# Fitting a nanobody to the helices of FliS

How can a binder cover a greasy surface without stranding the charges beside it? The target, the flagellar secretion chaperone FliS from Desulfitobacteriaceae, poses this problem with helices that display leucine and methionine next to aspartate and lysine. Nonpolar groups benefit from leaving water, whereas charged groups need new partners when they do.

Target sequence: MIAKQYKEAYLESTVFTSSPEKLTLLLYSHLVILIRQAQAGLEEKDLKKSHINIIKAKKLIINFENTLDQTYKIAADLLAMYEYMYRRLTEANLKKDWDILEEILSHARVLRDTWALAAKISKGQNNQLGS

Starting nanobody: QVQLQESGGGLVQAGGSLRLSCAASGRTRGINVMGWFRQAPGKEREFVAAVVLLSGNTYYADSVKGRFTISRDNAKNTVFLQMNSLKPEDTAVYYCAGTQDFLLVRLVEAYSYWGKGTQVTVSS

Predicted structure:
Amino acid sequence: MIAKQYKEAYLESTVFTSSPEKLTLLLYSHLVILIRQAQAGLEEKDLKKSHINIIKAKKLIINFENTLDQTYKIAADLLAMYEYMYRRLTEANLKKDWDILEEILSHARVLRDTWALAAKISKGQNNQLGS
Amino acid sequence: QVQLQESGGGLVQAGGSLRLSCAASGRTRGINVMGWFRQAPGKEREFVAAVVLLSGNTYYADSVKGRFTISRDNAKNTVFLQMNSLKPEDTAVYYCAGTQDFLLVRLVEAYSYWGKGTQVTVSS
């Protein structure tokens, strides 16, 4: 209960007050957590925990797909990855396959880390280059 | 674990063409992007072209658009850089590179795997 209250308060605060860059990073970070929790469910032999977290991860991926701005070329690259992750998560849930979850976790971590790096570089360039 | 090997470099007259190849071997499962960078003497390594493997989308530096074409075979382990209408300013060592990270395809820091490079020299 206490831990849940902290997580909910933190998420609500950052969602309503965060910039688009910080919101995106928060959501990718949450995706990583959901996939790890699904793996933990399998390790604990708690299939309900694994299932619930995979469903939440798939819903988050759909949200990412729905918020893509298709006028940007990179949106097709992101959509291809999101569709792949969604498909593999569905398969992982059906087969209760830890290794598929590990593969998709790797992709989620790359998305999170890449977004963080891009945001850092963009801020550095804006602050230092001037041109 | 991943090895990238370039071929096809050499000396060519201005206005000529070259085709570079890059073969990827080893554990390539995590590579989502393959690309080309180049470095001229006294300059920083710069982005030339990349292909995102899941989507097939290609990206080019402005300085090479319309002259260079990146492509890959259907087996996904080899990429090519067709370089047409070559200019003396295209002279550089060309590096094949790979990364899992398709959000920053133009950024040299995003690439984890590198070939040894192949020299391209364009004479006037």

All structures and binding effects here come from computation, not measurement. Numbering is sequential along each chain rather than by an antibody scheme. Each step makes substitutions in the running best, initially the starting nanobody, within its binding loops CDR1, CDR2 and CDR3.

## The nonpolar patch and its polar edge

Binder L103 rests on target I74, L78, L111 and T114, while binder L107 grazes target I121. What follows from L to D at position 103 with L to Y at position 107?

The pair is expected to reduce affinity greatly, and no reliable bound structure emerges. Burying a carboxylate among nonpolar groups is a likely cost, although the tyrosine may contribute.

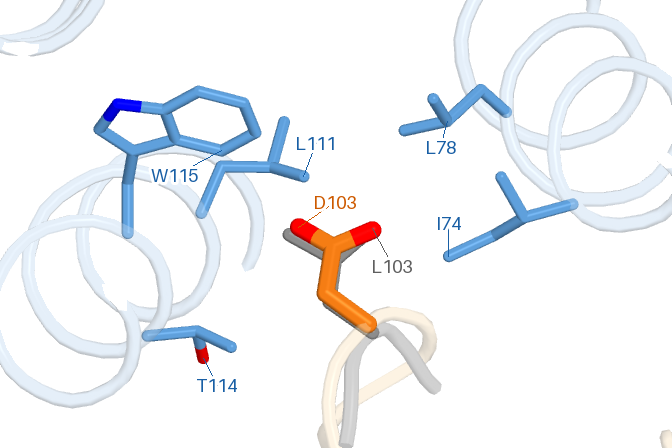
L to D at position 103, overlaid on the earlier pose near target I74, L78 and L111, with the old side chain gray, the new one orange and target residues blue. Here and below, any dashes link polar atoms that lie close in one sampled model; only those that persist from model to model count as bonds in the text.

Binder N32 lightly touches target M81 and H107, and binder L54 lies against target A80 and M81. How does N to I at position 32 fare with L to H at position 54?

A large reduction in affinity is expected. The nanobody cannot be placed with confidence, but histidine may be too polar to replace leucine against alanine and methionine.

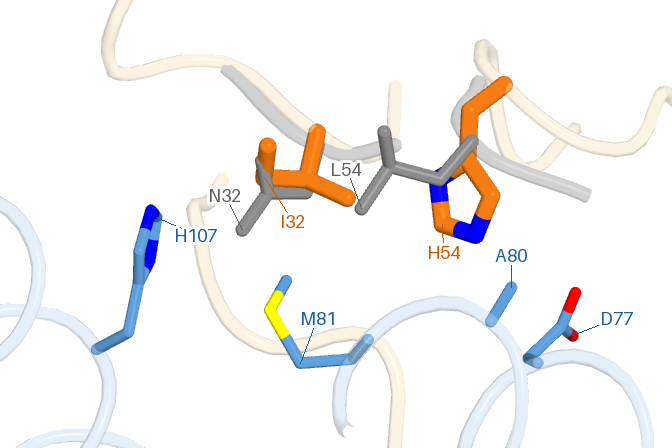
N to I at position 32 and L to H at position 54, near target A80, M81 and H107.

What about N to K at position 57 with Q to W at position 100? The asparagine hydrogen-bonds to target D77 and the backbone of K73, while the glutamine leans on target V110.

This step is expected to reduce affinity sharply and leaves the binding geometry uncertain. Lysine could attract aspartate but probably cannot reproduce asparagine's short bridge, and tryptophan may crowd its neighbours.

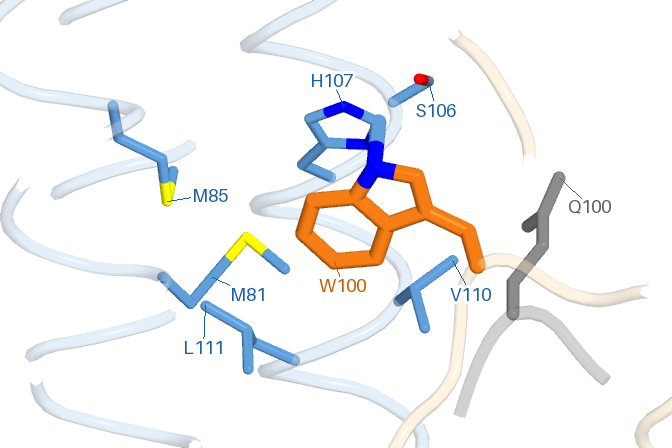
Q to W at position 100, near target S106, H107 and V110.

Binder Y59 lies against target K73 and hydrogen-bonds to D77, while binder D101 touches target V110 and hydrogen-bonds to T114. What do Y to F at position 59 and D to P at position 101 do?

Together they are expected to reduce affinity severely. No trustworthy complex is available to inspect, but both remove hydrogen-bonding groups, and proline may also distort the loop.

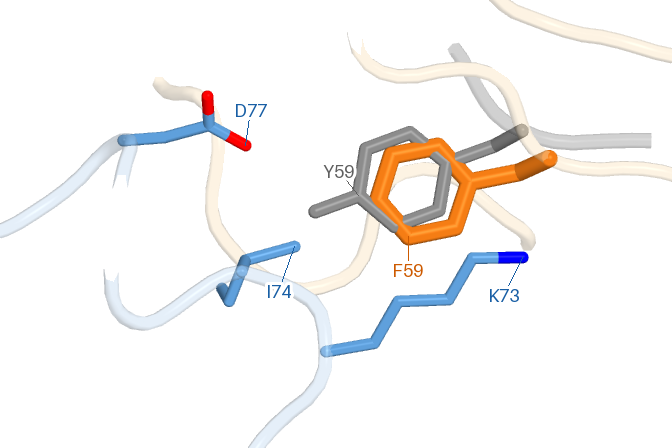
Y to F at position 59, beside target K73, I74 and D77.

Binder F102 covers target D77, L78, M81 and L111. What if F to W at position 102 accompanies Y to N at position 59, replacing the tyrosine bonded to target D77?

Greatly reduced affinity is expected, with no convincing bound arrangement. Asparagine may fall short of the aspartate, or tryptophan may be too bulky for the patch.

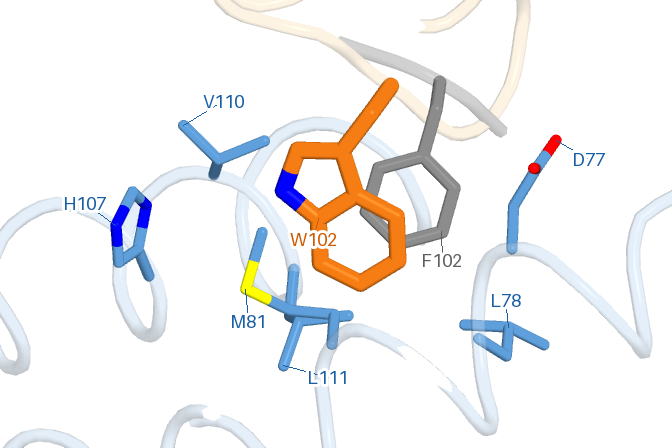
F to W at position 102, near target L78, M81 and L111.

Binder S55 hydrogen-bonds to target D77, as binder D101 does to target T114. How does the design respond to S to A at position 55 with D to Q at position 101?

The expected reduction in affinity is steep, and the new contacts cannot be assigned. Alanine lacks serine's hydroxyl, a plausible cost, while the longer glutamine may fit poorly.

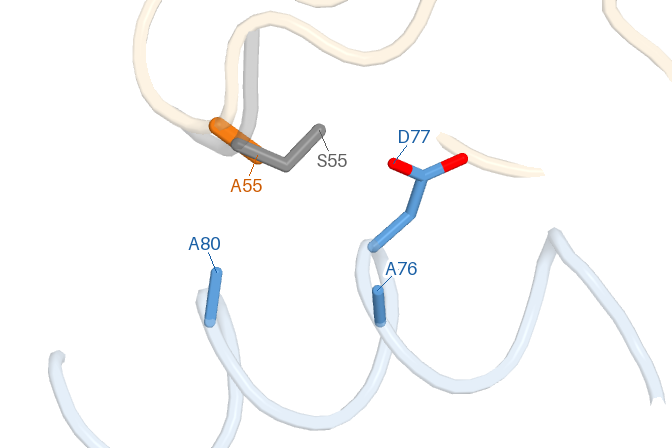
S to A at position 55, overlaid on the earlier pose beside target A76, D77 and A80.

Suppose instead that S to Q at position 55 comes with L to V at position 103. What happens when the serine on target D77 and the leucine on the nonpolar patch both change?

Affinity is expected to be much reduced, and no dependable pose results. Length may matter, with glutamine overshooting its partner and valine failing to reach the patch.

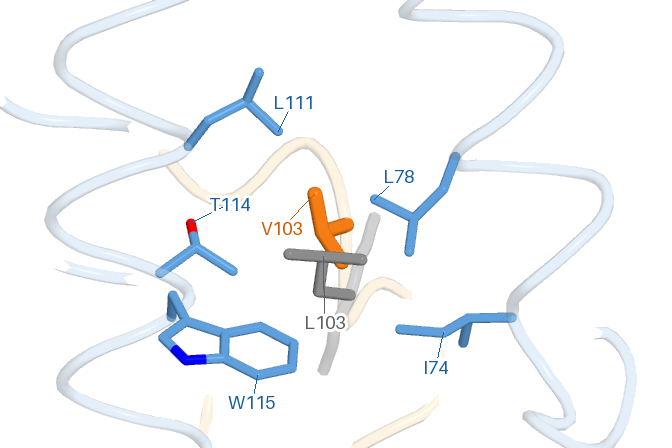
L to V at position 103, among target I74, L78, L111 and W115.

Binder N57 bridges target K73 and D77, and the backbone of binder T58 hydrogen-bonds to that lysine. What comes of N to I at position 57 with T to R at position 58?

They are expected to reduce affinity markedly, leaving the nanobody's placement unclear. Isoleucine's side chain cannot hydrogen-bond, and arginine may repel the lysine.

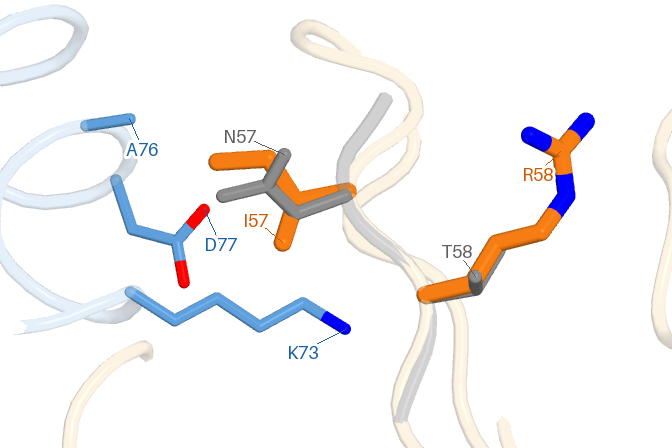
N to I at position 57 and T to R at position 58, overlaid on the earlier pose near target K73 and D77.

## Across the helices from target D77 to H107

Binder V52 touches target D77, and binder F102 spans target D77, L78, M81 and L111. What is the effect of V to M at position 52 with F to M at position 102?

Expected affinity is about unchanged, so the starting design remains the running best. Both methionines touch target D77, and M102 keeps target M81 but loses L78 and L111. New contacts, from binder R29 to target E103 and binder N32 to target H107, may compensate.

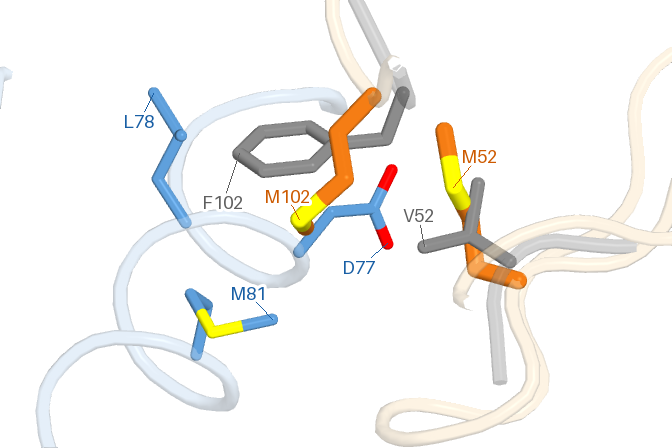
V to M at position 52 and F to M at position 102 near target D77, L78 and M81, with the old binder overlaid on the new pose.

Binder G30 has no steady contact with FliS. What happens when G to L at position 30 joins V to N at position 52, beside target D77?

This pair is expected to enhance affinity, and both substitutions enter the running best. Binder N52 stays against target D77, binder L30 brushes target S106, and binder R29 reaches target E103. An amide may suit the charged neighbour better, or replacing glycine may steady CDR1.

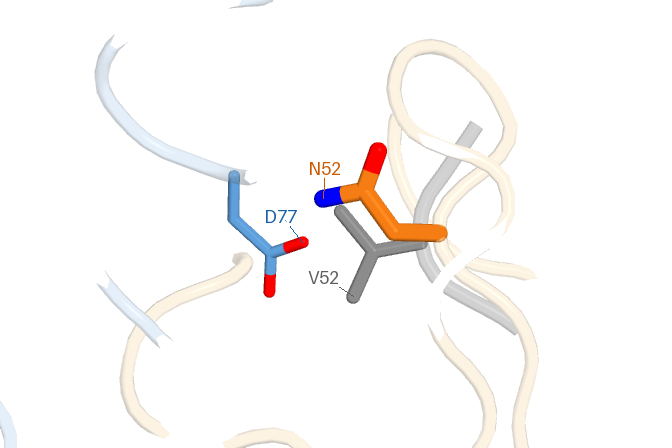
V to N at position 52 beside target D77, with the old binder overlaid on the new pose.

How about D to F at position 101 with F to V at position 102? The aspartate sits on target V110 and T114, and the existing ring on target D77, L78, M81 and L111.

Reduced affinity is expected. Binder F101 takes over the old ring's contacts and bonds to target T114 through its backbone, while binder V102 only skims target I74 and T114. Binder L104 trades target T114 for A118, suggesting a costly shift of the loop.

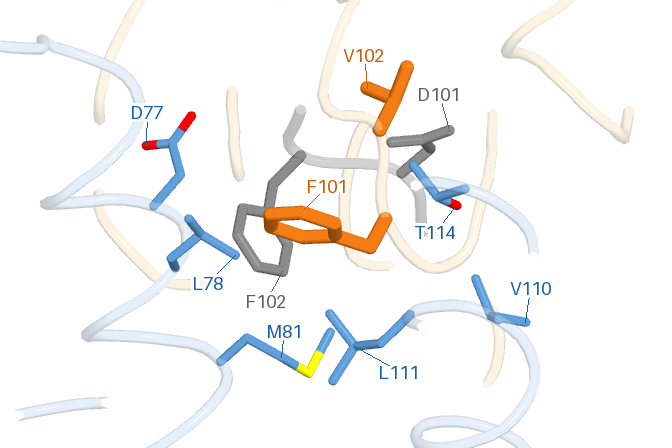
D to F at position 101 and F to V at position 102, near target L78, M81, L111 and T114.

Binder N32 now rests on target M81 and hydrogen-bonds to H107, whereas binder V108 makes no lasting target contact. What results from N to V at position 32 with V to S at position 108?

The step is expected to enhance affinity greatly and becomes the running best. Binder V32 keeps target M81 without the hydrogen bond, binder L30 gains target E103, and binder S108 still has no steady contact. Valine may suit methionine, but the contacts do not fully explain so large a gain. The earlier isoleucine here may have been too big, or undermined by its accompanying histidine.

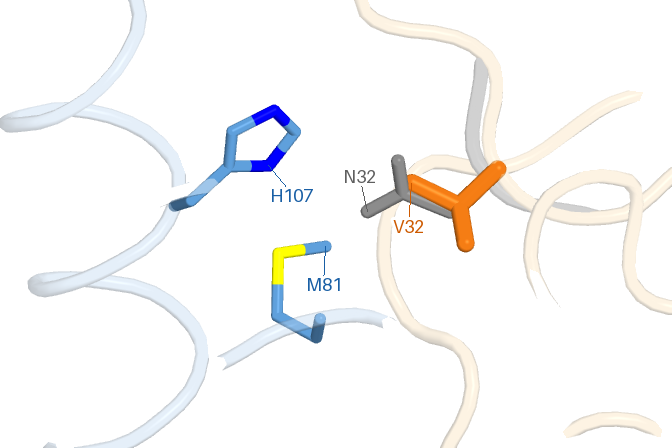
N to V at position 32, beside target M81 and H107.

Binder N57 still bonds to target K73 and D77, and binder D101 touches target V110 while bonding to T114. Where do N to D at position 57 and D to S at position 101 lead?

They are expected to reduce affinity drastically. Binder S101 preserves the bond to target T114, but binder D57 loses asparagine's hydrogen bonds and sits close to target D77. Repulsion between the carboxylates is the likeliest cause.

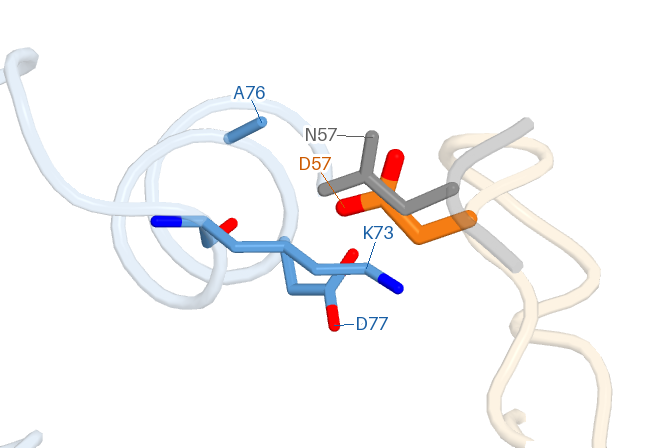
N to D at position 57, near target K73, A76 and D77.

What if D to S at position 101 is paired with F to P at position 102? This replaces the aspartate bonded to target T114 and the ring covering target D77, L78, M81 and L111.

Enhanced affinity is expected, and both substitutions carry forward. Binder S101 lies on target V110 and T114, and binder P102 keeps the ring's partners except L111. Binder R29 gains hydrogen bonds to target Y84 and H107, although binder Q100 loses one to that histidine. Proline may hold CDR3 in a favorable shape, but its share cannot be separated from serine's.

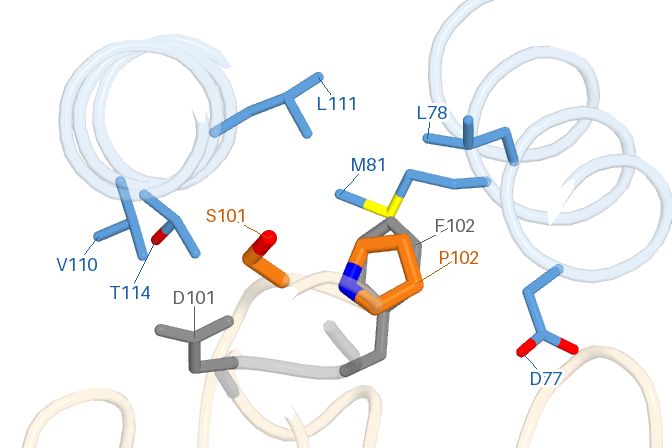
D to S at position 101 and F to P at position 102, near target L78, M81, V110 and T114.

## The flanks at target K73 and Y84

Binder Y59 touches target K73 and bonds to D77, while binder L107 just reaches target I121. What changes with Y to W at position 59 and L to I at position 107?

Affinity is expected to stay much the same, and the running best stands. Binder W59 keeps tyrosine's contacts and adds target E12 and I74, while binder I107 meets target A9. Tryptophan's ring NH apparently replaces the hydroxyl. Any gain may be offset as binder D62 nears the like-charged target E8 and binder L103 leaves target I74.

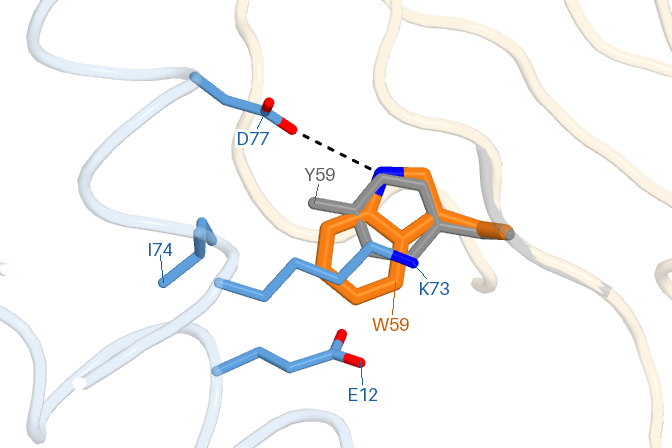
Y to W at position 59 near target E12, K73, I74 and D77, with the old binder overlaid on the new pose.

Binder R29 hydrogen-bonds to target Y84, touches E103 and the like-charged R88, and bonds through its own backbone to target H107. How does R to V at position 29 fare alongside Y to S at position 59, by target K73 and D77?

The combination is expected to reduce affinity. Binder V29 retains only target E103 and H107, and binder S59 has no stable contact. Both side chains seem too short for their predecessors' hydrogen-bond partners.

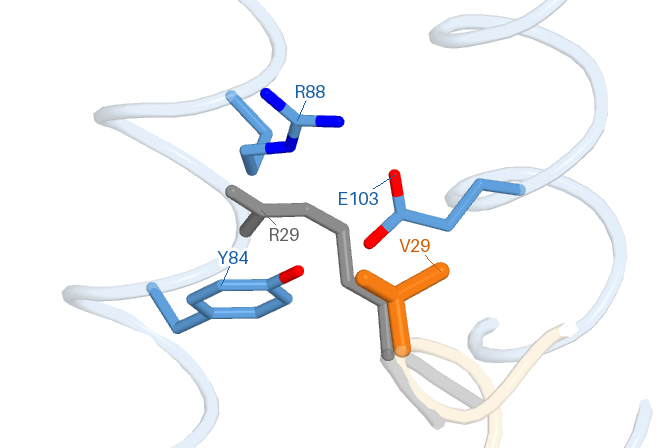
R to V at position 29, near target Y84, R88 and E103.

And R to K at position 29, replacing that same arginine, with P to T at position 102, where proline covers target D77, L78 and M81?

A reduction in affinity is expected. Binder K29 remains near the positive target R88 without arginine's hydrogen bonds, binder T102 loses target M81, and binder S101 leaves target V110 and T114. Uncompensated repulsion and a looser CDR3 could each contribute.

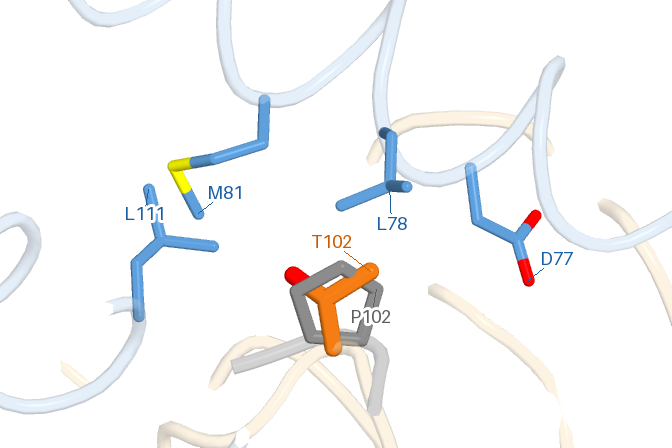
P to T at position 102, near target D77, L78 and M81.

Binder R29 reaches target Y84, R88, E103 and H107, and binder S101 rests on target V110 and T114. What follows from R to A at position 29 with S to I at position 101?

These substitutions are expected to reduce affinity. Binder A29 keeps only the backbone bond to target H107. Binder I101 adds target M81 and L111, but binder L54 loses target Y84 and binder L103 loses target I74. The added packing apparently fails to repay these losses.

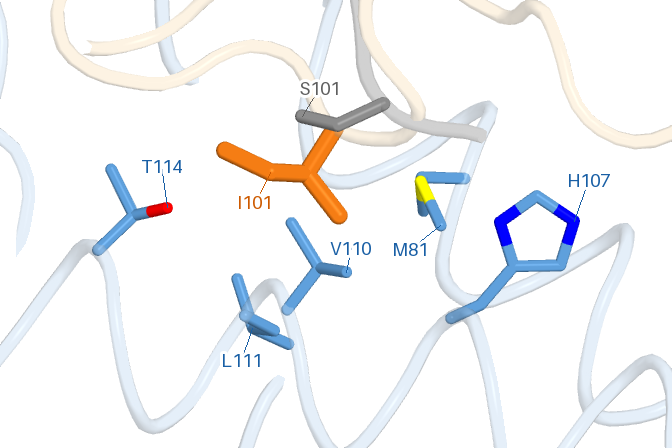
S to I at position 101, among target M81, V110, L111 and T114.

## The whole interface

The best design overall is expected to have greatly enhanced affinity over the start, and its interface is confidently predicted. It carries G to L at position 30, N to V at position 32, V to N at position 52, D to S at position 101, F to P at position 102 and V to S at position 108.

Final nanobody: QVQLQESGGGLVQAGGSLRLSCAASGRTRLIVVMGWFRQAPGKEREFVAAVNLLSGNTYYADSVKGRFTISRDNAKNTVFLQMNSLKPEDTAVYYCAGTQSPLLVRLSEAYSYWGKGTQVTVSS

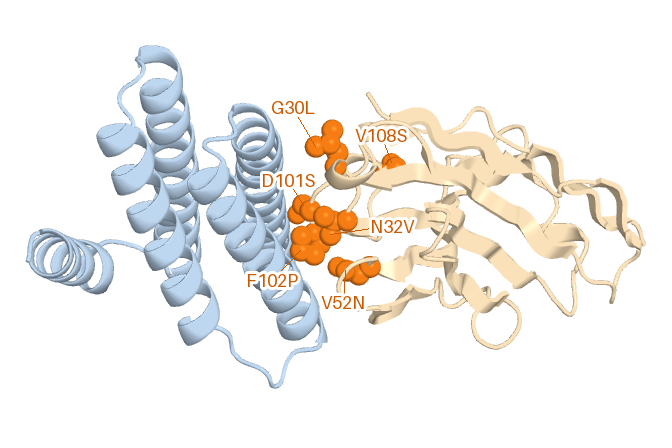
The final complex, with FliS pale blue, the nanobody pale orange and side chains that differ from the start as orange spheres.

What does FliS want from a binder? Because substitutions come in pairs, preferences at single positions remain inferences. Around target D77, the predictions favor neutral hydrogen-bond donors with suitable reach: binder S55, N57 and tyrosine or tryptophan at position 59, with N52 alongside. On the nonpolar surface they favor binder leucines at positions 54, 103 and 104, valine at 32, and the compact S101 and P102. Binder R29 and Q100 supply hydrogen bonds toward target Y84, S106 and H107.

The predictions argue against acidic residues at binder positions 57 and 103, against removing the donors around target D77 or shortening binder R29, and against adding bulk at binder positions 100 to 102.